A helical minibinder against the YhbS protein of Halolactibacillus

The target is YhbS, a predicted N-acetyltransferase from Halolactibacillus, or possibly one domain of it. All structures and binding effects described here are inferred by computation, and none has been observed experimentally.

Target sequence: MLTDCFRVTTHTLTPDIYIELRNKVAFKPYAYEDVVIALRHTLFSIVIFDGDKPVAIGRVVGDGRIVFFIKDVVIDPDYQRQSLGKMIMNEIDGYIDMVGCDGAYIALMATPGTEGFYEHLGFIQRPNDGLGAGMVKFLHK

Starting design: MEGLTENELYVILYEAKRENDAELFEAAAKELLKRLSDRGDKAEYKVVEKIVKRQEEKWRKKFGDDAVINIQ

A model of the two together, with the target as the first chain:
């Protein structure tokens, strides 16, 4: 009964869980103190637990009304293909539907190969005839 | 409720909505509305009222008129 094992929680994302899950998928590490600040300014976050083990996360940043950016949707590699990504996105969608205005801008940067998953959830892939490319810049110090 | 940030109150509204916890939803909404009224933020007050009204209508459709009316 796999669904009986998964507990979906909000407002439980800690710096330790954030760092742990990102490390499992080899995402760029951030210093602990930077993560503390980033999570303090996060609008909404989700952790899915298998028992006491965090196995999936996601978070939303933005202004709380017009612009929302989805970040750090991460699933433990040992838990793939169990619909955890959809569970994360359902919670995010429910939150944004509650607080966002009509026409709110909801954006993310999909990792390679996940474009179809997000398109099925209603995201528009860019660039296209009406919308230019998404742009990312990485700060170097 | 008084020690929570407004963002935390919005998260509690969402949690209460997801769990169909009308008491918690009402408590968080009342605290938000009180703070917004106290500082004269009419715009955000109307936004929270819309959130509350929309959710009460959803509960009315799901559980009927008597089930979603909070009786004191």
């Amino acid at each position: 009964m796999l669904t009986d094992c998964f507990r979906v929680t909000t407002h439980t994302l800690t710096p330790d869980i954030y760092i742990e899950l990102r490390n499992k998928v080899a995402f760029k590490p951030y210093a602990y103190e930077d993560v503390v600040i980033a999570l303090r300014h996060t609008l909404f976050s989700i952790v899915i637990f298998d028992g006491d083990k965090p196995v999936a996360i996601g978070r939303v940043v933005g202004d709380g009304r017009i612009v929302f950016f989805i970040k750090d949707v991460v699933i433990d590699p040992d838990y793939q293909r169990q619909s955890l990504g959809k569970m994360i996105m359902n919670e995010i969608d429910g939150y944004i539907d509650m607080v966002g205005c009509d026409g709110a801008y909801i954006a993310l940067m999909a990792t390679p190969g996940t474009e179809g998953f997000y398109e099925h959830l209603g995201f528009i892939q860019r660039p296209n005839d009406g919308l230019g490319a998404g742009m990312v810049k990485f700060l170097h110090k | 409720m008084e020690g929570l940030t407004e963002n935390e109150l919005y998260v509690i509204l969402y949690e209460a909505k997801r769990e169909n916890d009308a008491e918690l939803f009402e408590a968080a909404a009342k605290e938000l509305l009180k703070r917004l009224s106290d500082r004269g933020d009419k715009a955000e007050y109307k936004v929270v009222e819309k959130i509350v009204k929309r959710q009460e209508e959803k509960w009315r459709k799901k559980f009927g008129d008597d089930a979603v009316i909070n009786i004191q």

The 72-residue binder meets the target with its first and third helices. On helix 1, Y14 lies among target F44, E91, G94, Y95 and M98 and hydrogen-bonds to E91, with which binder R18 forms a salt bridge. Binder N7, E8 and E15 hydrogen-bond to the target's L43 backbone, H11 and T10, respectively, while V11 rests against target H11 and L13 against target M98. On helix 3, V47 touches target R65, I51 touches target M98, and R54 and K58 pair with target D97.

Every swap is in the binder. Each mutant is made from and compared with the template, meaning the best design up to that point.

1. The E8A+V11Q+Y14H+V47Y variant is predicted to bind the target far worse. The swaps remove the carboxylate that bonded to target H11, make its neighbor V11 polar, shrink the ring beside target E91 and add bulk near target R65. The mutant cannot be placed reliably, so its contacts are unknown and no one swap can be blamed.

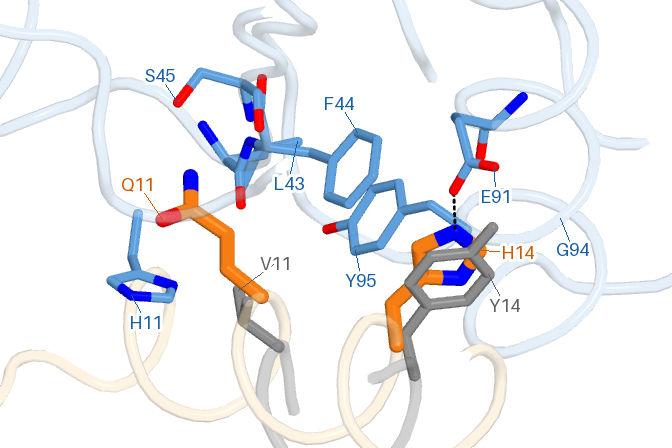
Y14H and V11Q near target H11, F44, E91 and Y95, with old side chains in gray, new ones in orange and target residues in blue. The close-ups each come from a single predicted structure, whose polar contacts are dashed; the text goes by what most predictions agree on, which may be fewer bonds.

2. The target is expected to associate about as readily with the A16G variant as with the template. Neither residue at this helix 1 position keeps contact with the target, although neighboring K17 now settles against target M98. Glycine usually weakens a helix, but no clear cost appears, and the template is unchanged.

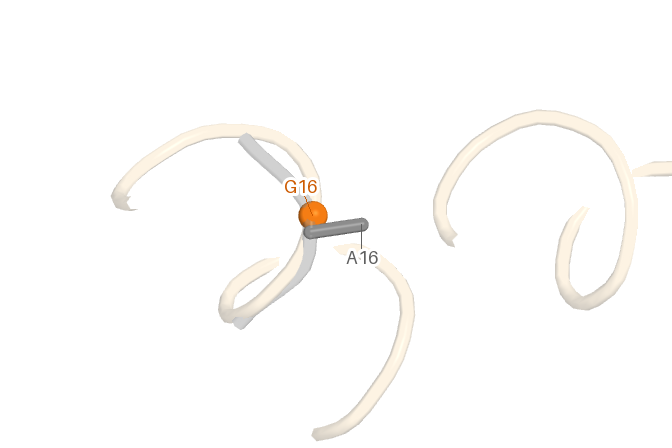
A16G, with no target residue close enough to be drawn.

3. Applied to this binder, N7Y is predicted to be detrimental to binding. Tyrosine still lies against target L43 but loses the hydrogen bond that asparagine made to its backbone. A new contact between binder V11 and target F44 apparently does not compensate, suggesting that a short polar group suits the edge of this target strand better than a large ring.

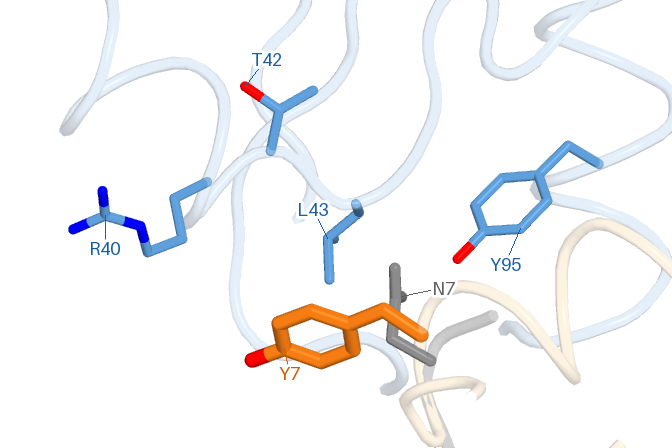
N7Y with target R40, T42, L43 and Y95.

4. V11I+E15A+V47M+R54W likely disfavors complex formation strongly. Larger nonpolar side chains replace the valines beside target H11 and R65, and the charged groups that bonded to target T10 and D97 are removed. Losing those polar partners is a plausible cause, but no dependable model of the complex emerges to confirm it.

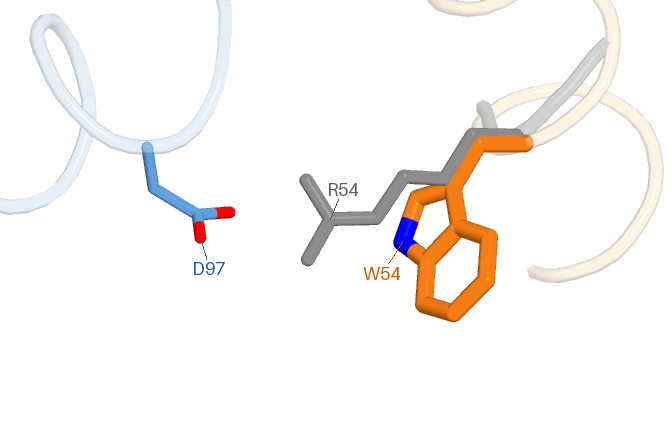
R54W beside target D97, with the variant laid onto the earlier design's pose.

5. As a result of K17V, predicted affinity increases. The helix 1 lysine only grazed target G94 and M98, and valine just brushes M98. A small nonpolar residue may suit the edge of this greasy patch better than a long charged one, though the contacts do not explain the gain. Binder K50 even moves near the similarly charged target R65. This mutant becomes the template.

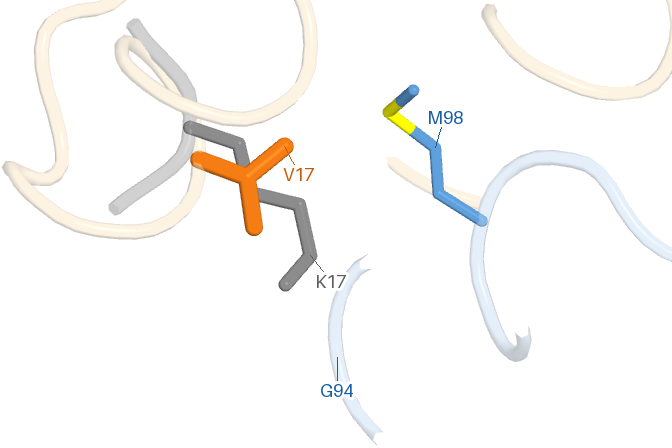
K17V with target G94 and M98.

6. The L4K+E15V+K46R+E49Q variant binds worse in the prediction. Positions 4, 46 and 49 have no lasting contact with the target before or after. Valine at 15 cannot keep the glutamate's hydrogen bond to target T10 and scarcely reaches it. That is the most visible loss, although the other swaps could contribute, and binder V11 gains a contact with target F44.

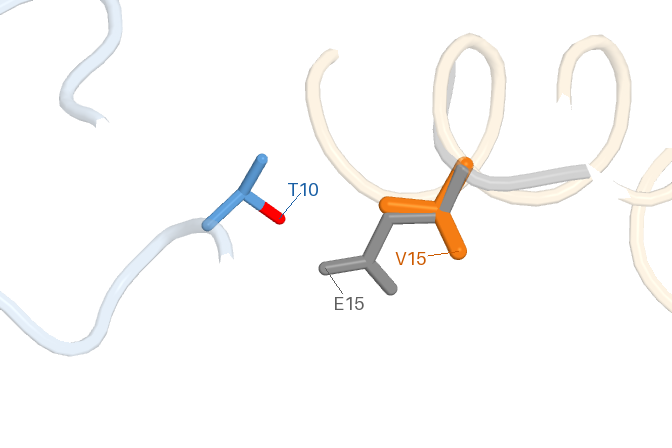
E15V beside target T10.

7. The L13E+E15R+R18E+V47S variant is expected to associate with the target much less readily than the template does. Binder R15 takes over the salt bridge to target E91 but gives up the bond to target T10, while E18 puts a negative charge next to E91. Binder E13 brings a carboxylate against nonpolar target M98, and S47 hydrogen-bonds to target R65. The new polar pairs apparently cannot offset the mismatches, whose separate costs are unknown.

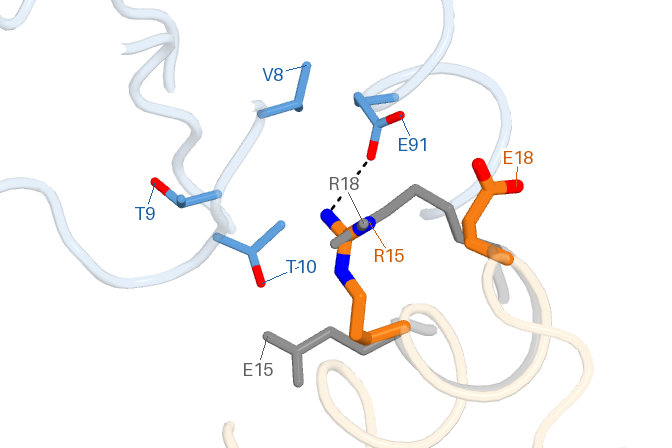
E15R and R18E with target V8, T9, T10 and E91.

8. In this binder, E2A is predicted to be neutral for binding. The position lies in the N-terminal loop, where neither residue engages the target, so its charge seems to matter little. The swap is not carried forward.

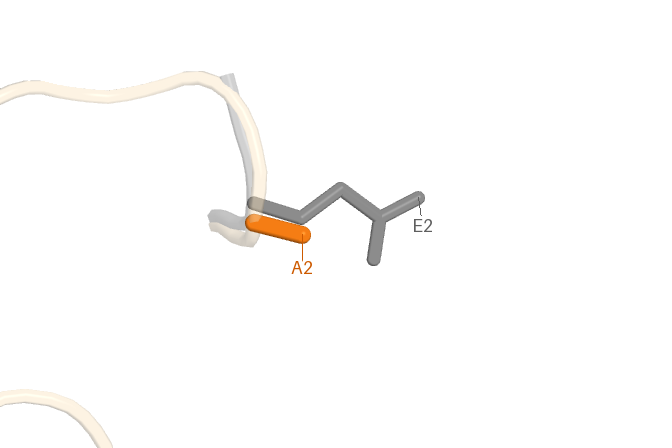
E2A, with no target residue within drawing range.

9. W59F likely disfavors complex formation. Neither ring at this helix 3 position makes steady contact with the target. Elsewhere, binder V11 gains target F44 and binder K50 moves away from target R65, neither of which explains a loss. Tryptophan may help support the binder's own fold.

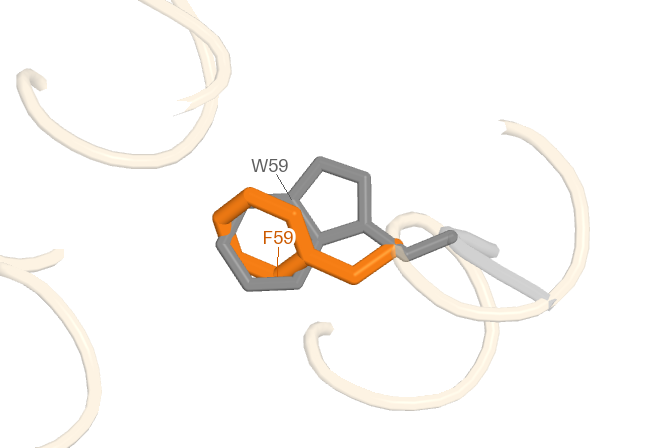
W59F, with the old binder laid onto the new pose and no target residue near enough to show.

10. With E8L+Y10R+E15Q+R54A, computed affinity falls sharply. Leucine at 8 touches target H11 without the former hydrogen bond, and alanine at 54 abandons both the side chain and backbone of target D97. Arginine at 10 skims target M98, as tyrosine did, but no longer reaches V99. Glutamine at 15 preserves the bond to target T10, so suspicion falls mainly on the other swaps.

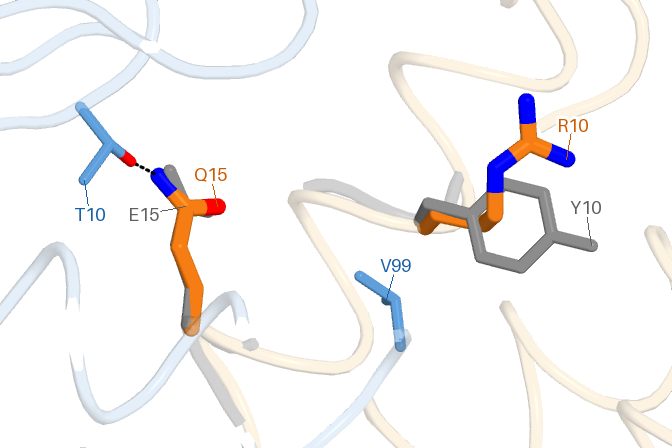
E15Q and Y10R with target T10 and V99.

11. The Y10E+Y14I+R18A+I51Y variant is predicted to bind far worse, and its position on the target is uncertain. The swaps remove the ring at 14 and both side chains that bonded to target E91, while placing a charge and a bulkier residue near target M98. Any of these could disturb the interface.

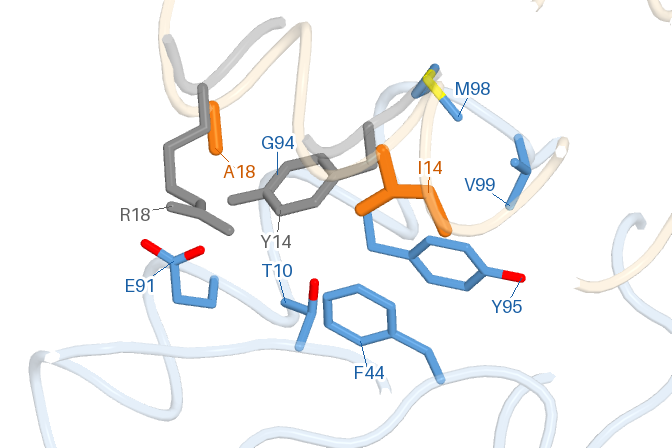
Y14I and R18A near target F44, E91, Y95 and M98, with the variant laid onto the earlier design's pose.

12. The target is expected to associate more readily with the E19D+N20D+Y45L+V68K variant than with the template. Position 19 ends helix 1, 45 is in helix 3, and 20 and 68 are in loops; none holds a contact with the target before or after. Binder V11 now rests against target T10 and F44, which hints at a subtly different seating of helix 1. The benefit seems indirect and cannot be assigned to one swap. All four join K17V in the new template.

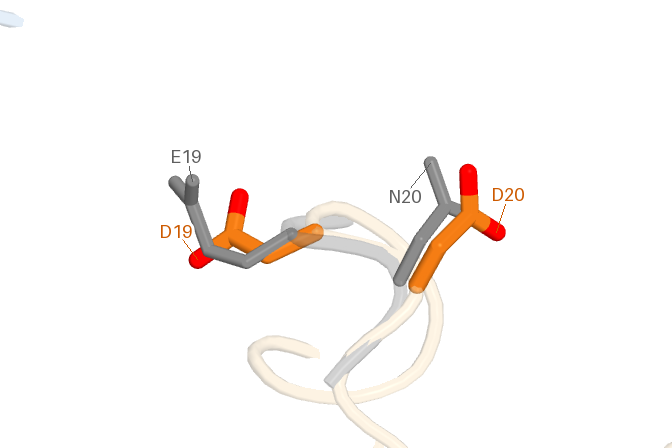
E19D and N20D, with no target residue close enough to appear.

13. Applied to the new template, L13A+R18Q+R54I+K58Y is predicted to be highly detrimental to binding. Alanine at 13 still meets target M98, but the other new residues make no lasting contact. The salt bridges from binder R18 to target E91 and from R54 and K58 to target D97 all vanish, which probably accounts for much of the decline.

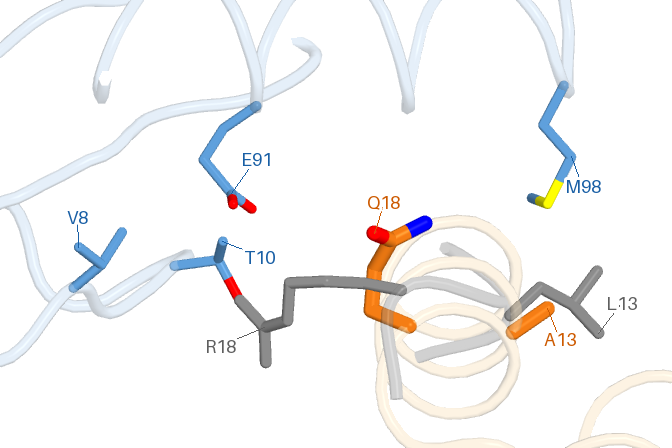
L13A and R18Q with target V8, T10, E91 and M98.

14. Y10A+L13F+Y14H+K58N likely disfavors complex formation by a wide margin. The swaps reshape the surface facing target M98, replace the tyrosine bonded to target E91 and remove a positive charge from beside target D97. As in the earlier mutant containing Y14H, no trustworthy placement is found, but neither case isolates the histidine.

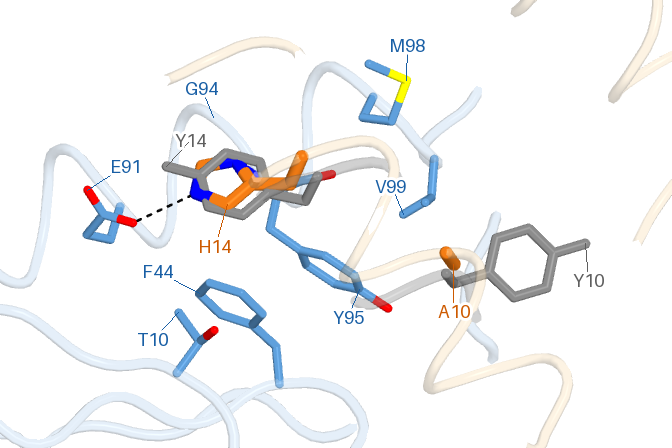
Y14H and Y10A near target F44, E91, Y95, M98 and V99.

15. As a result of I51V, predicted affinity decreases. Both side chains reach from helix 3 to target M98, so the contacts alone do not show why. Valine is shorter by one carbon and presumably fits less snugly against the methionine.

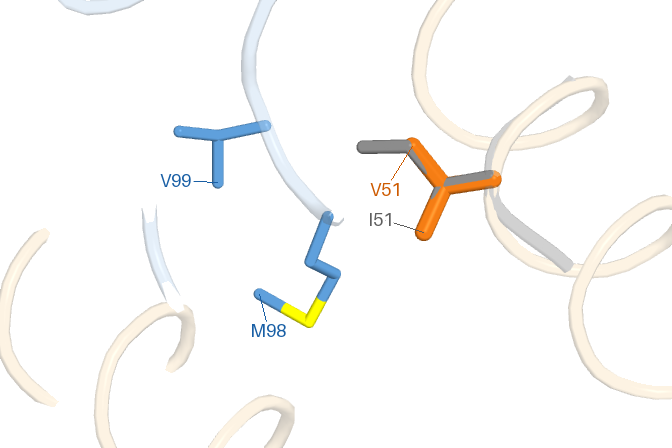
I51V with target M98 and V99.

16. The R54S variant is modelled as binding worse. Arginine forms a salt bridge with target D97 and a hydrogen bond to its backbone, and serine keeps neither. Binder E8 bonds to target H11 again, and V11 loses target T10. The single swap suggests that position 54 needs reach and positive charge, even with binder K58 still available to D97.

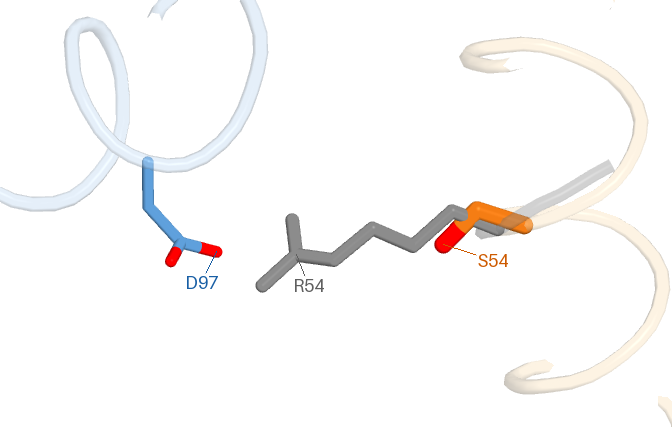
R54S beside target D97.

17. The Y14F variant is expected to associate with the target far less readily than the template does. Phenylalanine keeps the ring's contacts with target F44, E91, G94, Y95 and M98 but lacks the hydroxyl that bonds to E91. Smaller shifts bring binder E8 against target H11 and V11 away from target T10. The hydroxyl thus appears critical, probably because the ring otherwise crowds a carboxylate without offering it a partner.

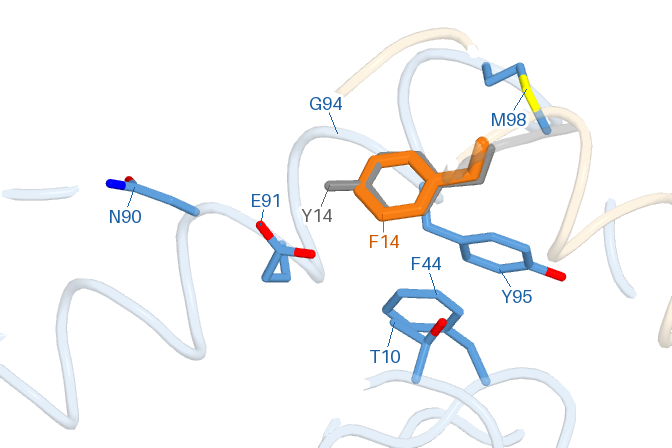
Y14F among target F44, E91, G94, Y95 and M98.

18. Applied to this binder, R18Q is predicted to be very damaging to binding. The salt bridge with target E91 gives way to a glancing contact. Binder V11 also loses target T10 and F44, while binder E8 bonds to target H11. A shorter, neutral side chain seems unable to replace arginine, and this swap alone could explain much of the loss in mutant 13.

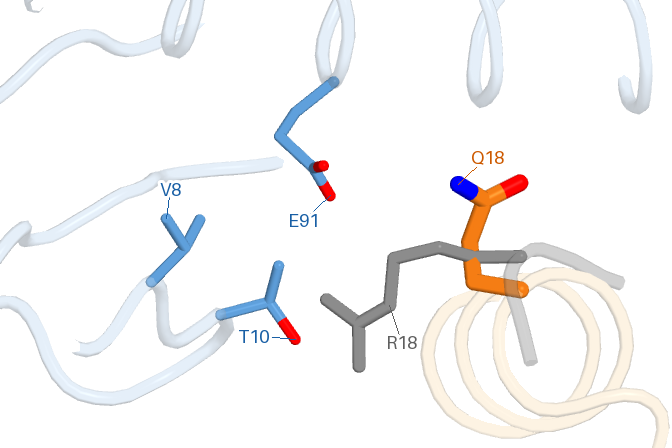
R18Q with target V8, T10 and E91.

19. Y10F+V11I+R18K+I51T likely disfavors complex formation strongly. Lysine at 18 retains the salt bridge to target E91, phenylalanine at 10 leans on target V99, and isoleucine at 11 keeps target F44 while trading T10 for H11. Threonine at 51 is left with only marginal contact to target M98. That fits the cost of shortening position 51 in mutant 15, but the grouped swaps leave open whether lysine can stand in for arginine.

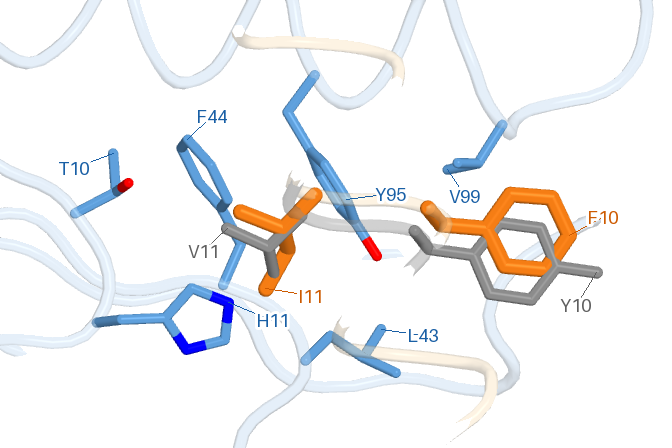
V11I and Y10F with target T10, H11, F44, Y95 and V99.

The best design overall is mutant 12, which carries K17V+E19D+N20D+Y45L+V68K. It is predicted to bind better than the starting design, with a confidently modelled interface.

Final design: MEGLTENELYVILYEAVRDDDAELFEAAAKELLKRLSDRGDKAELKVVEKIVKRQEEKWRKKFGDDAKINIQ

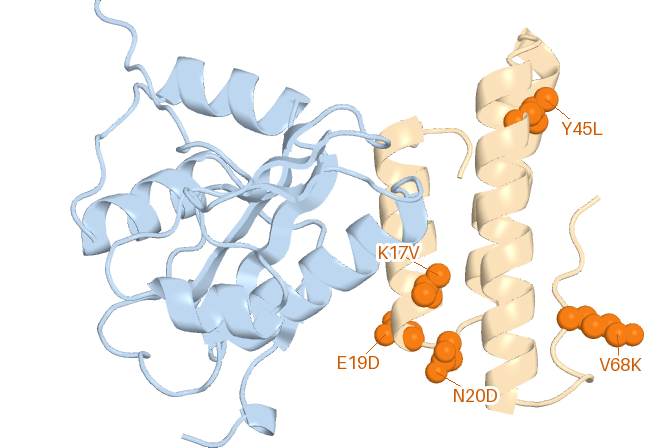
The whole final complex, with the target in pale blue, the binder in pale orange and side chains that differ from the start as orange spheres.

The predictions favor a binder that covers the nonpolar patch around target F44, Y95 and M98 while satisfying the acidic residues beside it. Target E91 matters most clearly: it wants a tyrosine at binder position 14, supplying both ring and hydroxyl, and an arginine at 18. Target D97 favors a long, positive side chain at 54, supported by K58, whose contribution is never tested alone. Against target M98, isoleucine at 51 is preferred to valine, and valine at 17 to lysine. At the periphery, the predictions favor asparagine at 7 for the target's L43 backbone and, less certainly, a hydrogen-bonding residue at 15 for target T10.

The swaps to avoid are those that strip polar partners from target E91, D97 or the L43 backbone, shorten binder position 51 or, probably, put a negative charge beside E91. Positions away from the interface deserve care as well, since swaps there can raise predicted affinity or, as with W59F, lower it.